# Minibinder variants against BgtE-20025

The target was BgtE-20025 from Blumeria graminis.

Target sequence: MKFFQLASIIAGLSFLQPTVADQYISCGMGSISRNSILSVAKDMWNMSLGSCPSYHETFPAEYRQSSEGMTRRFPIIYNSQKWTSGGYYYIVESSQNRKFIRLHYYGITTQECYVTGV

Starting binder sequence: MSPFEHLFAEERRFLRENPERVTRASLNRHARFIASFGDPEDRARVERYRREQLLALFGDDGAAAQ

Predicted complex (target, then binder):
Amino acid sequence: MKFFQLASIIAGLSFLQPTVADQYISCGMGSISRNSILSVAKDMWNMSLGSCPSYHETFPAEYRQSSEGMTRRFPIIYNSQKWTSGGYYYIVESSQNRKFIRLHYYGITTQECYVTGV
Amino acid sequence: MSPFEHLFAEERRFLRENPERVTRASLNRHARFIASFGDPEDRARVERYRREQLLALFGDDGAAAQ
């Protein structure tokens, strides 16, 4: 995309330089895009609880109280793709306002990873 | 390659280099997590991997039931 050299476009050049940057959260044995985590967090709060069933559990699922209110959990695929069914090693936890976010890894080792909220 | 096979390959390498990072308790917790999978093929894949690590690290394949 080209940005014009005019006032609103030119004046924003310095704040536009990070427009394509994404952060990756190193967690467990992989890295997950922060933008993908935020998208999953937003989507899970726009879904009915339990609307995505699996064998022995349903998602989104309520999880725990946090400093930002009750949290929900929803899986995310190791390559940052959306989970729809099947197995997973990563779960996104988020408050409704997405200020409290965790990424959980559940392999043979486990890790709770901090994700900077919105 | 499935997302699990990629993670298994990386995890095997990590555990070989850091065997002290794993306990029987952590493998047993993993078994409870496996039980929550809905897809039988994914469950079987993860369970086979878990048994491999139990044998490699502790000399037993552990009880599948918890």

Every structure and effect on binding described here was predicted by computation, not measured.

1. The first candidate carried Asp39Glu, in a binder loop where the aspartate lay against target Gly86. It ranked worse than the starting design, which remained the template, the best design so far. The complex could not be modelled reliably, so the cost of lengthening the acid by one carbon went unexplained.

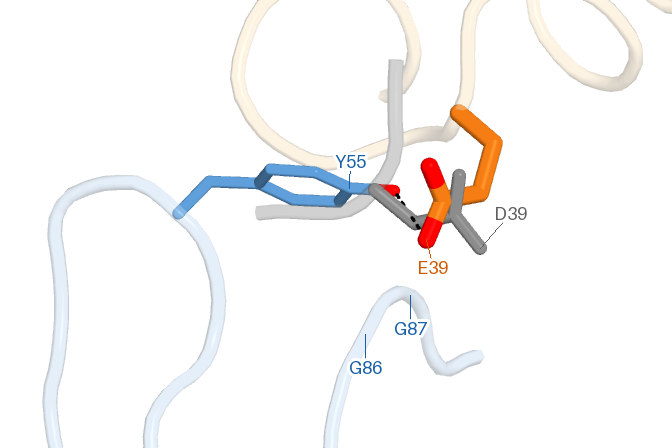
Asp39Glu near target Tyr55, Gly86 and Gly87, with the old side chain gray, the new one orange and target residues blue. In every panel, a dashed line is a polar contact in that particular model; the text goes by what most predictions agree on, which may be fewer bonds.

2. Phe4Tyr added a hydroxyl to a helix 1 ring that touched target Gly87, Tyr88 and Tyr89. The change was predicted to impair binding. No dependable arrangement emerged, but burying a polar group without a partner may have been costly.

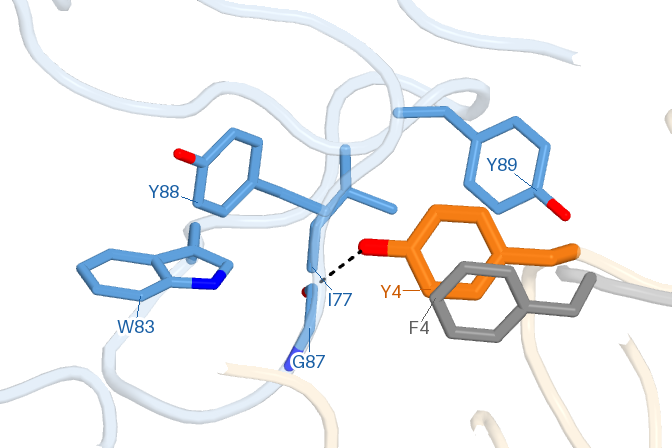
Phe4Tyr beside target Gly87, Tyr88 and Tyr89.

3. Asp42His/Tyr49Ile altered helix 3, where the aspartate hydrogen-bonded to the backbone of target Gly87 and the tyrosine met target Ile108. This candidate ranked worse than the template. Its placement was uncertain, and losing either the hydrogen bond or the broad ring could have been responsible.

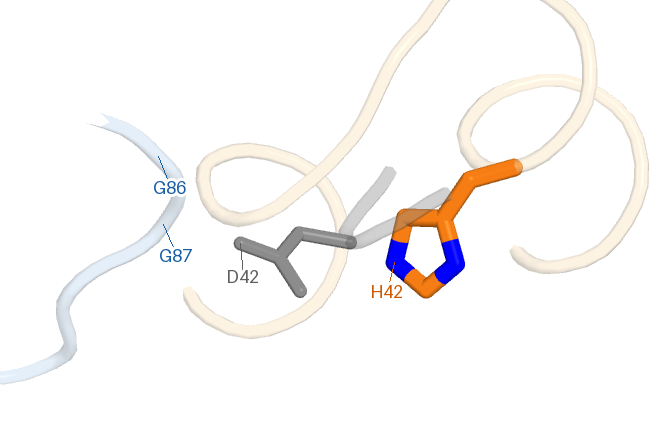
Asp42His overlaid on the template's pose, near target Gly86 and Gly87.

4. His30Phe replaced a helix 2 histidine that contacted target Tyr89, Gly107 and Ile108 and hydrogen-bonded to the glycine's backbone. The predicted effect was deleterious. The new contacts were unresolved, but phenylalanine lacks the ring nitrogens needed for that bond, a plausible cause.

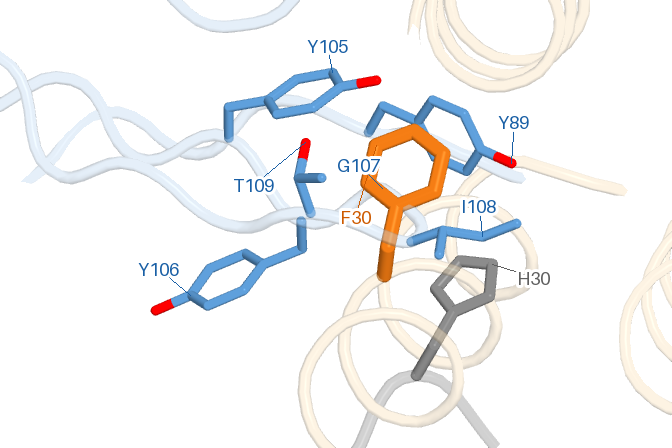
His30Phe overlaid on the template's pose, among target Tyr89, Gly107 and Ile108.

5. Phe37Thr removed a helix 2 ring that rested on target Gly87 and Tyr89. It was predicted to be damaging. The binder could not be placed with confidence; a small, polar threonine probably covered this patch poorly.

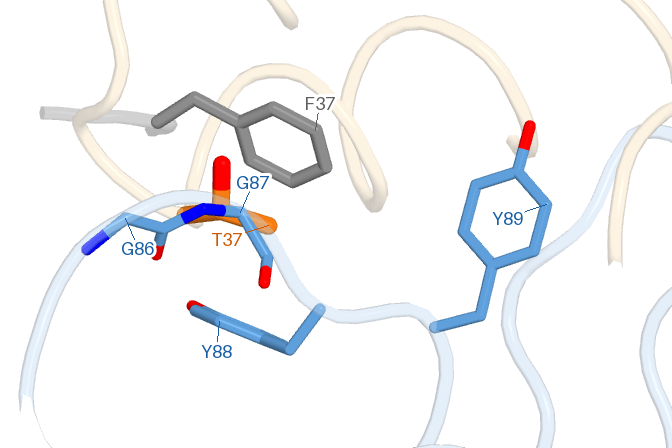
Phe37Thr superimposed on the template's pose, by target Gly87, Tyr88 and Tyr89.

6. Glu10Lys/Phe14Tyr changed two helix 1 residues beside target Met29, which the glutamate grazed and the phenylalanine contacted. The pair was predicted to be beneficial and became the template. Both new side chains lay against Met29, and the tyrosine also reached target Thr109. Binder Ser26 gained a hydrogen bond to the backbone of target Ile108, while binder His6 lost one to target Tyr78, and binder Pro3 and Phe8 each lost a contact. Fuller coverage of the methionine may have helped, though neither change was tested alone.

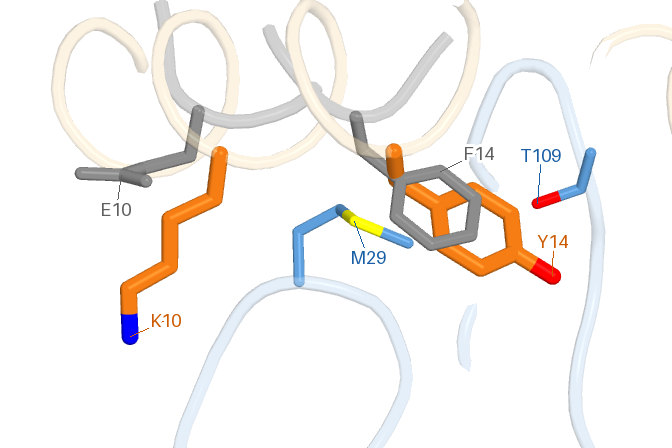
Glu10Lys/Phe14Tyr with target Met29 and Thr109.

7. Lys10Trp/Arg43Ile exchanged the lysine on target Met29 and a helix 3 arginine with no lasting target contact. The candidate ranked worse. It gave no trustworthy model; tryptophan may have been too bulky, but the two effects could not be separated.

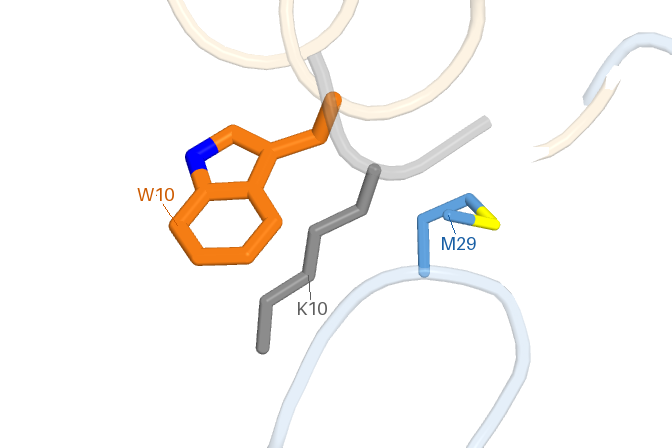
Lys10Trp next to target Met29.

8. Phe8Val/Phe33Gln removed two rings, the first brushing target Tyr89 from helix 1 and the second meeting target Tyr88 and Tyr89 from helix 2. Binding was predicted to be severely impaired. The geometry was unresolved, although placing a polar amide against the tyrosines may have contributed.

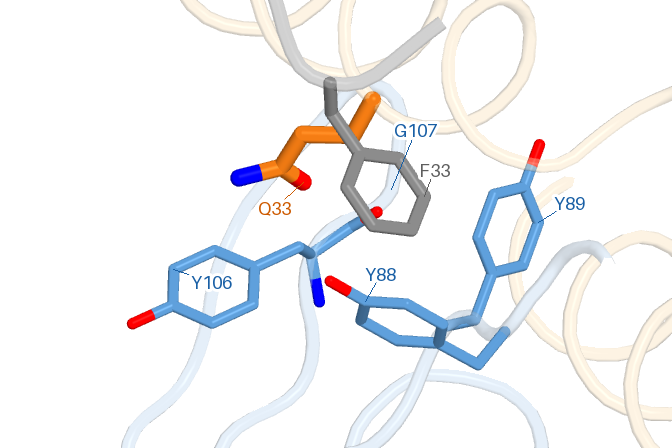
Phe33Gln overlaid on the template's pose, near target Tyr88, Tyr89 and Tyr106.

9. Phe33Val changed only the binder ring lying against target Tyr88 and Tyr89. It ranked far worse than the template. No convincing complex formed in the model, and valine, short and poorly suited to helices, probably could not replace the aromatic surface.

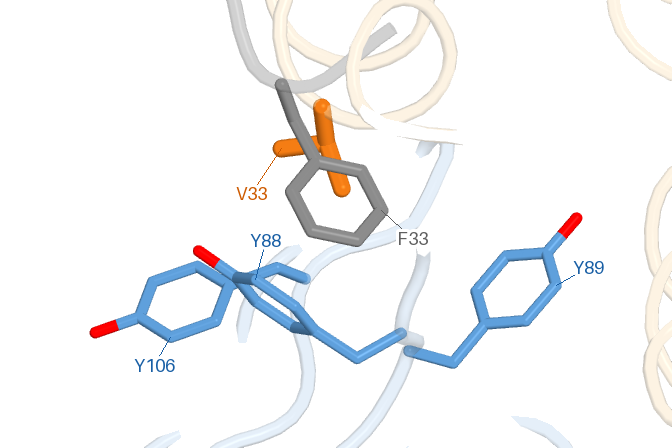
Phe33Val facing target Tyr88, Tyr89 and Tyr106.

10. Phe33Ile put a somewhat larger branched residue at the same site on target Tyr88 and Tyr89. The change was predicted to be deleterious. The binder shifted, rearranging several contacts elsewhere, and the isoleucine kept only Tyr89. Its extra carbon may explain the milder penalty than with valine, while a ring seemingly spanned the tyrosines best.

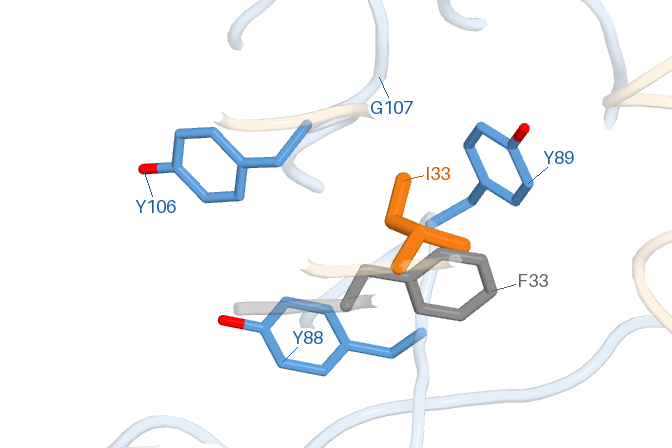
Phe33Ile near target Tyr88, Tyr89 and Tyr106, with the old binder laid onto the new pose.

11. Arg43Ala trimmed the helix 3 arginine, which had no persistent contact with the target. It was predicted to be strongly advantageous and was carried into the template. The alanine made no steady contact either. Elsewhere, binder Phe8 reached target Ile108, binder Lys10 hydrogen-bonded to the backbone of target Met29, and binder Glu11 settled against target Tyr105, while binder Val22, Ser26 and Gln53 lost their interactions with Ile108. These exchanges did not clearly explain the gain; alanine's preference for helices may have helped indirectly.

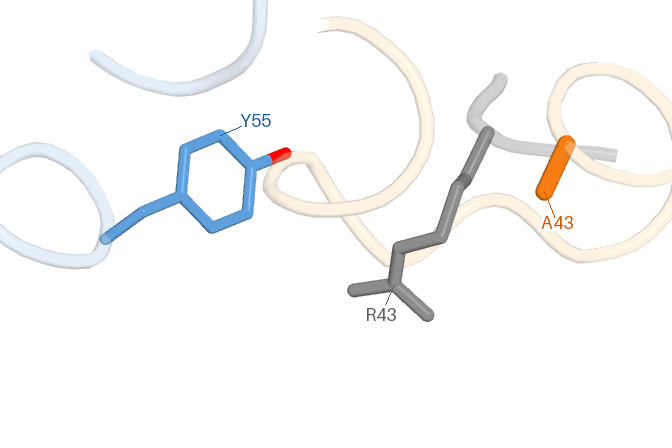
Arg43Ala shown with target Tyr55.

12. Phe37Leu replaced the helix 2 ring, which now touched target Gly87 and Tyr88. This candidate ranked far worse. The leucine kept Gly87 and met target Tyr55, also hydrogen-bonding to it through its own backbone, but lost Tyr88. These additions, and others by binder Leu7 and Glu11, apparently could not make up for a flat ring against Tyr88.

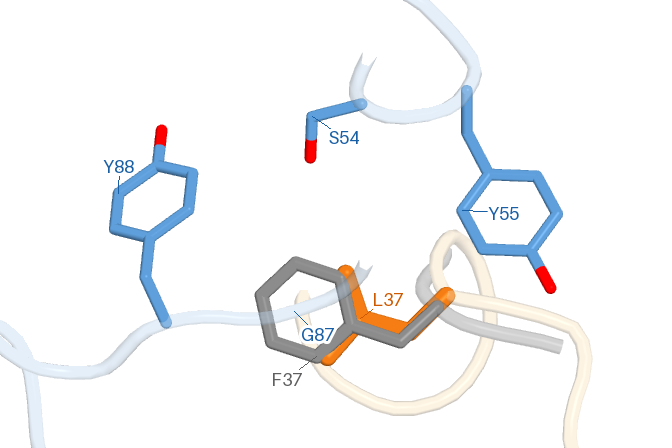
Phe37Leu among target Tyr55, Gly87 and Tyr88.

13. His30Met substituted the histidine that, in this template, hydrogen-bonded to target Tyr89 and touched target Gly107 and Ile108. It was predicted to be highly damaging, and the binding mode was uncertain. As with phenylalanine, a nonpolar side chain seemed unable to stand in for a hydrogen-bonding ring.

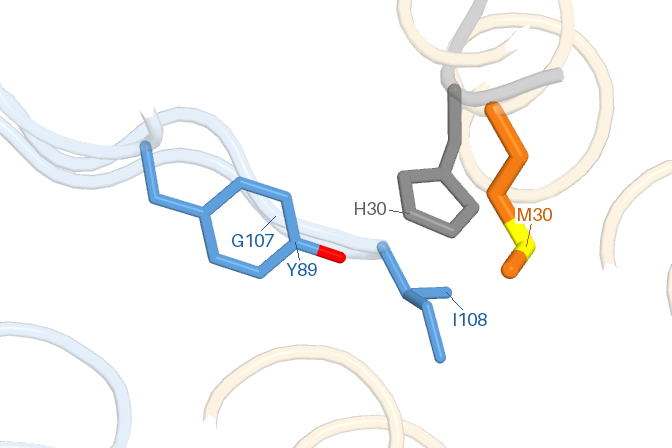
His30Met overlaid on the template's pose, by target Tyr89, Gly107 and Ile108.

14. Phe8Leu/His30Met combined the same histidine change with replacement of the ring on target Ile108. The pair ranked far worse than the template and yielded no reliable structure. His30Met could have accounted for this alone, so little was learned about the leucine.

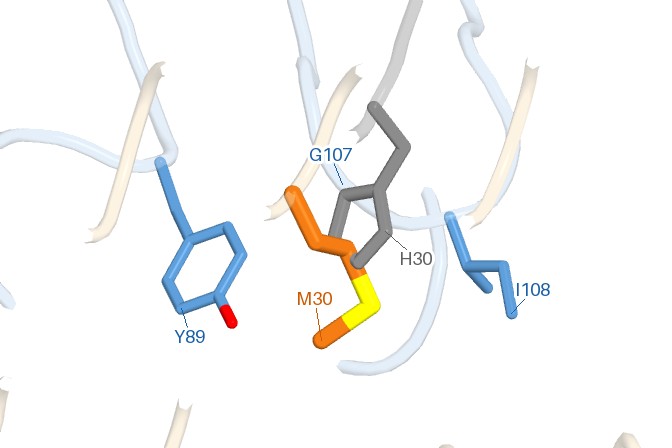
His30Met with target Tyr89, Gly107 and Ile108.

15. Lys10Tyr/Phe37Leu altered the lysine bonded to the backbone of target Met29 and the ring on target Gly87 and Tyr88. The prediction was strongly deleterious. New contacts could not be assigned; the leucine, already costly alone, was a likely contributor, and the tyrosine did not rescue it.

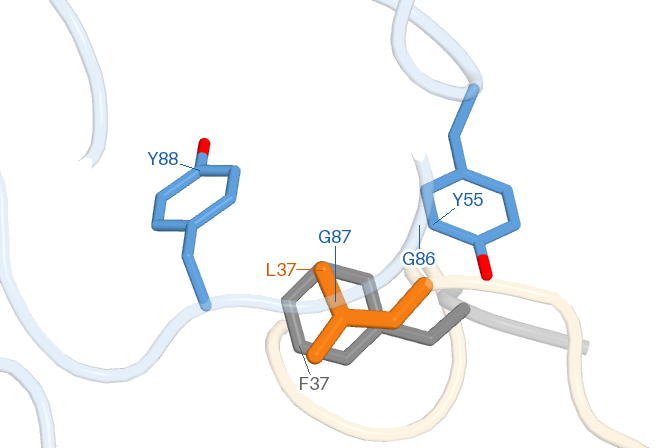
Phe37Leu superimposed on the template's pose, near target Tyr55, Gly87 and Tyr88.

16. Leu7Tyr/Lys10Ile changed a helix 1 leucine nestled among target Met29, Tyr78 and Tyr89, together with the lysine on Met29. The candidate ranked worse. The tyrosine kept the leucine's partners and added target Tyr90, whereas the isoleucine lost the backbone hydrogen bond and scarcely reached Met29. That loss may have outweighed the added contact, though crowding by the tyrosine was also possible.

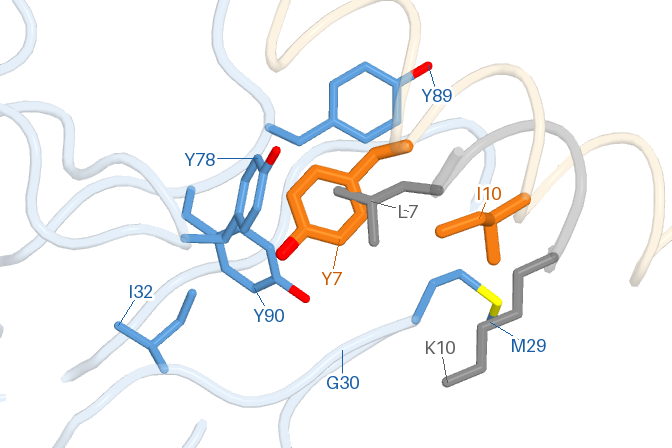
Leu7Tyr/Lys10Ile with target Met29, Tyr78, Tyr89 and Tyr90.

17. Phe4Val shrank the side chain spanning target Gly87, Tyr88 and Tyr89. It was predicted to impair binding greatly, and the binder's position was left in doubt. Taken with Phe4Tyr, this suggested a site suited to a large ring without a polar tip.

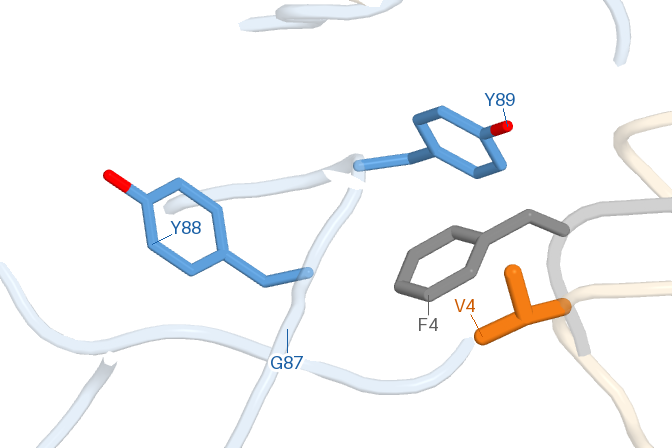
Phe4Val beside target Gly87, Tyr88 and Tyr89.

18. Glu11Asp shortened a helix 1 glutamate that touched target Met29, Tyr105 and Ile108. Its hydrogen bonds reached the target's Tyr105 and Thr109 side chains and the backbone of Ile108 and Thr109. The candidate ranked far worse. Aspartate kept most of these contacts but lost the Thr109 backbone bond, and binder Lys10 lost its bond to Met29. Reach therefore appeared to matter even with the charge preserved.

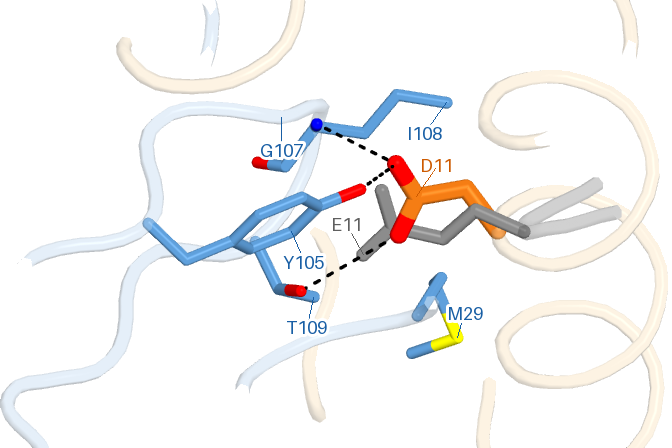
Glu11Asp among target Met29, Tyr105, Ile108 and Thr109.

19. Glu11Met put an uncharged side chain of similar length into that network with target Tyr105, Ile108 and Thr109. It was predicted to be very damaging. No credible arrangement was found, presumably because methionine could not reproduce the carboxylate's hydrogen bonds.

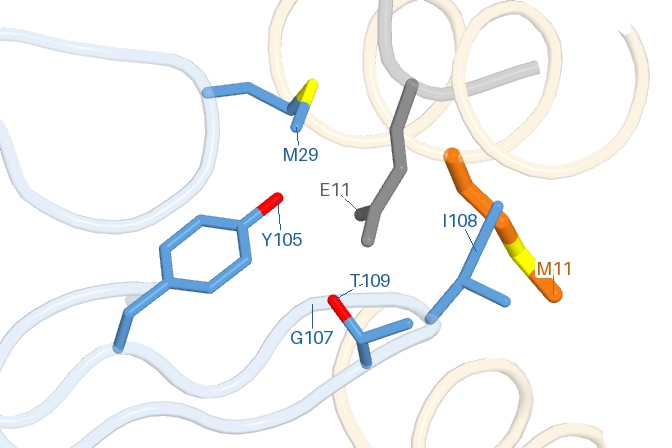
Glu11Met overlaid on the template's pose, near target Tyr105, Ile108 and Thr109.

The best design was candidate 11, which carried Glu10Lys/Phe14Tyr/Arg43Ala. It ranked far better than the start, and its interface was predicted with confidence.

Final binder sequence: MSPFEHLFAKERRYLRENPERVTRASLNRHARFIASFGDPEDAARVERYRREQLLALFGDDGAAAQ

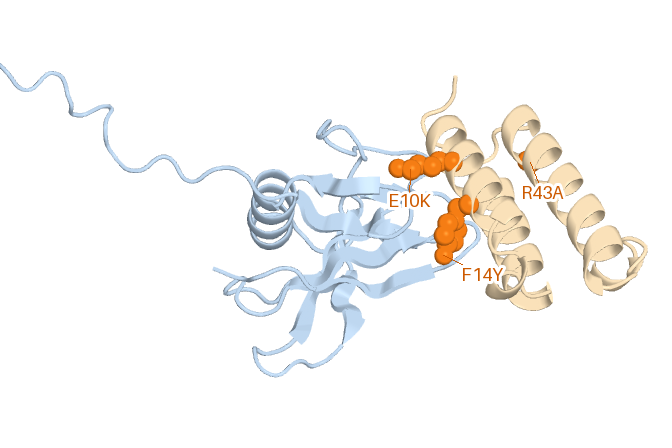
The final complex, with the target pale blue, the binder pale orange and side chains that differ from the start as orange spheres.

The predictions favored phenylalanine at binder positions 4, 33 and 37, together covering the target loop from Gly87 to Tyr89 and nearby Tyr106. They also favored two polar anchors on the binder: Glu11, long enough to bond with target Tyr105, Ile108 and Thr109, and His30, a hydrogen-bonding ring between target Tyr89 and Gly107.

Around target Met29, the preferred binder set was Leu7, Lys10 and Tyr14, the last two having been introduced only as a pair. Binder Phe8, Leu15 and Tyr49 supplied nonpolar surface around target Ile108, and alanine was preferred to arginine at position 43, outside the direct contacts. The predictions argued against smaller or more polar replacements for the three key phenylalanines, nonpolar replacements for either anchor, and shortening Glu11.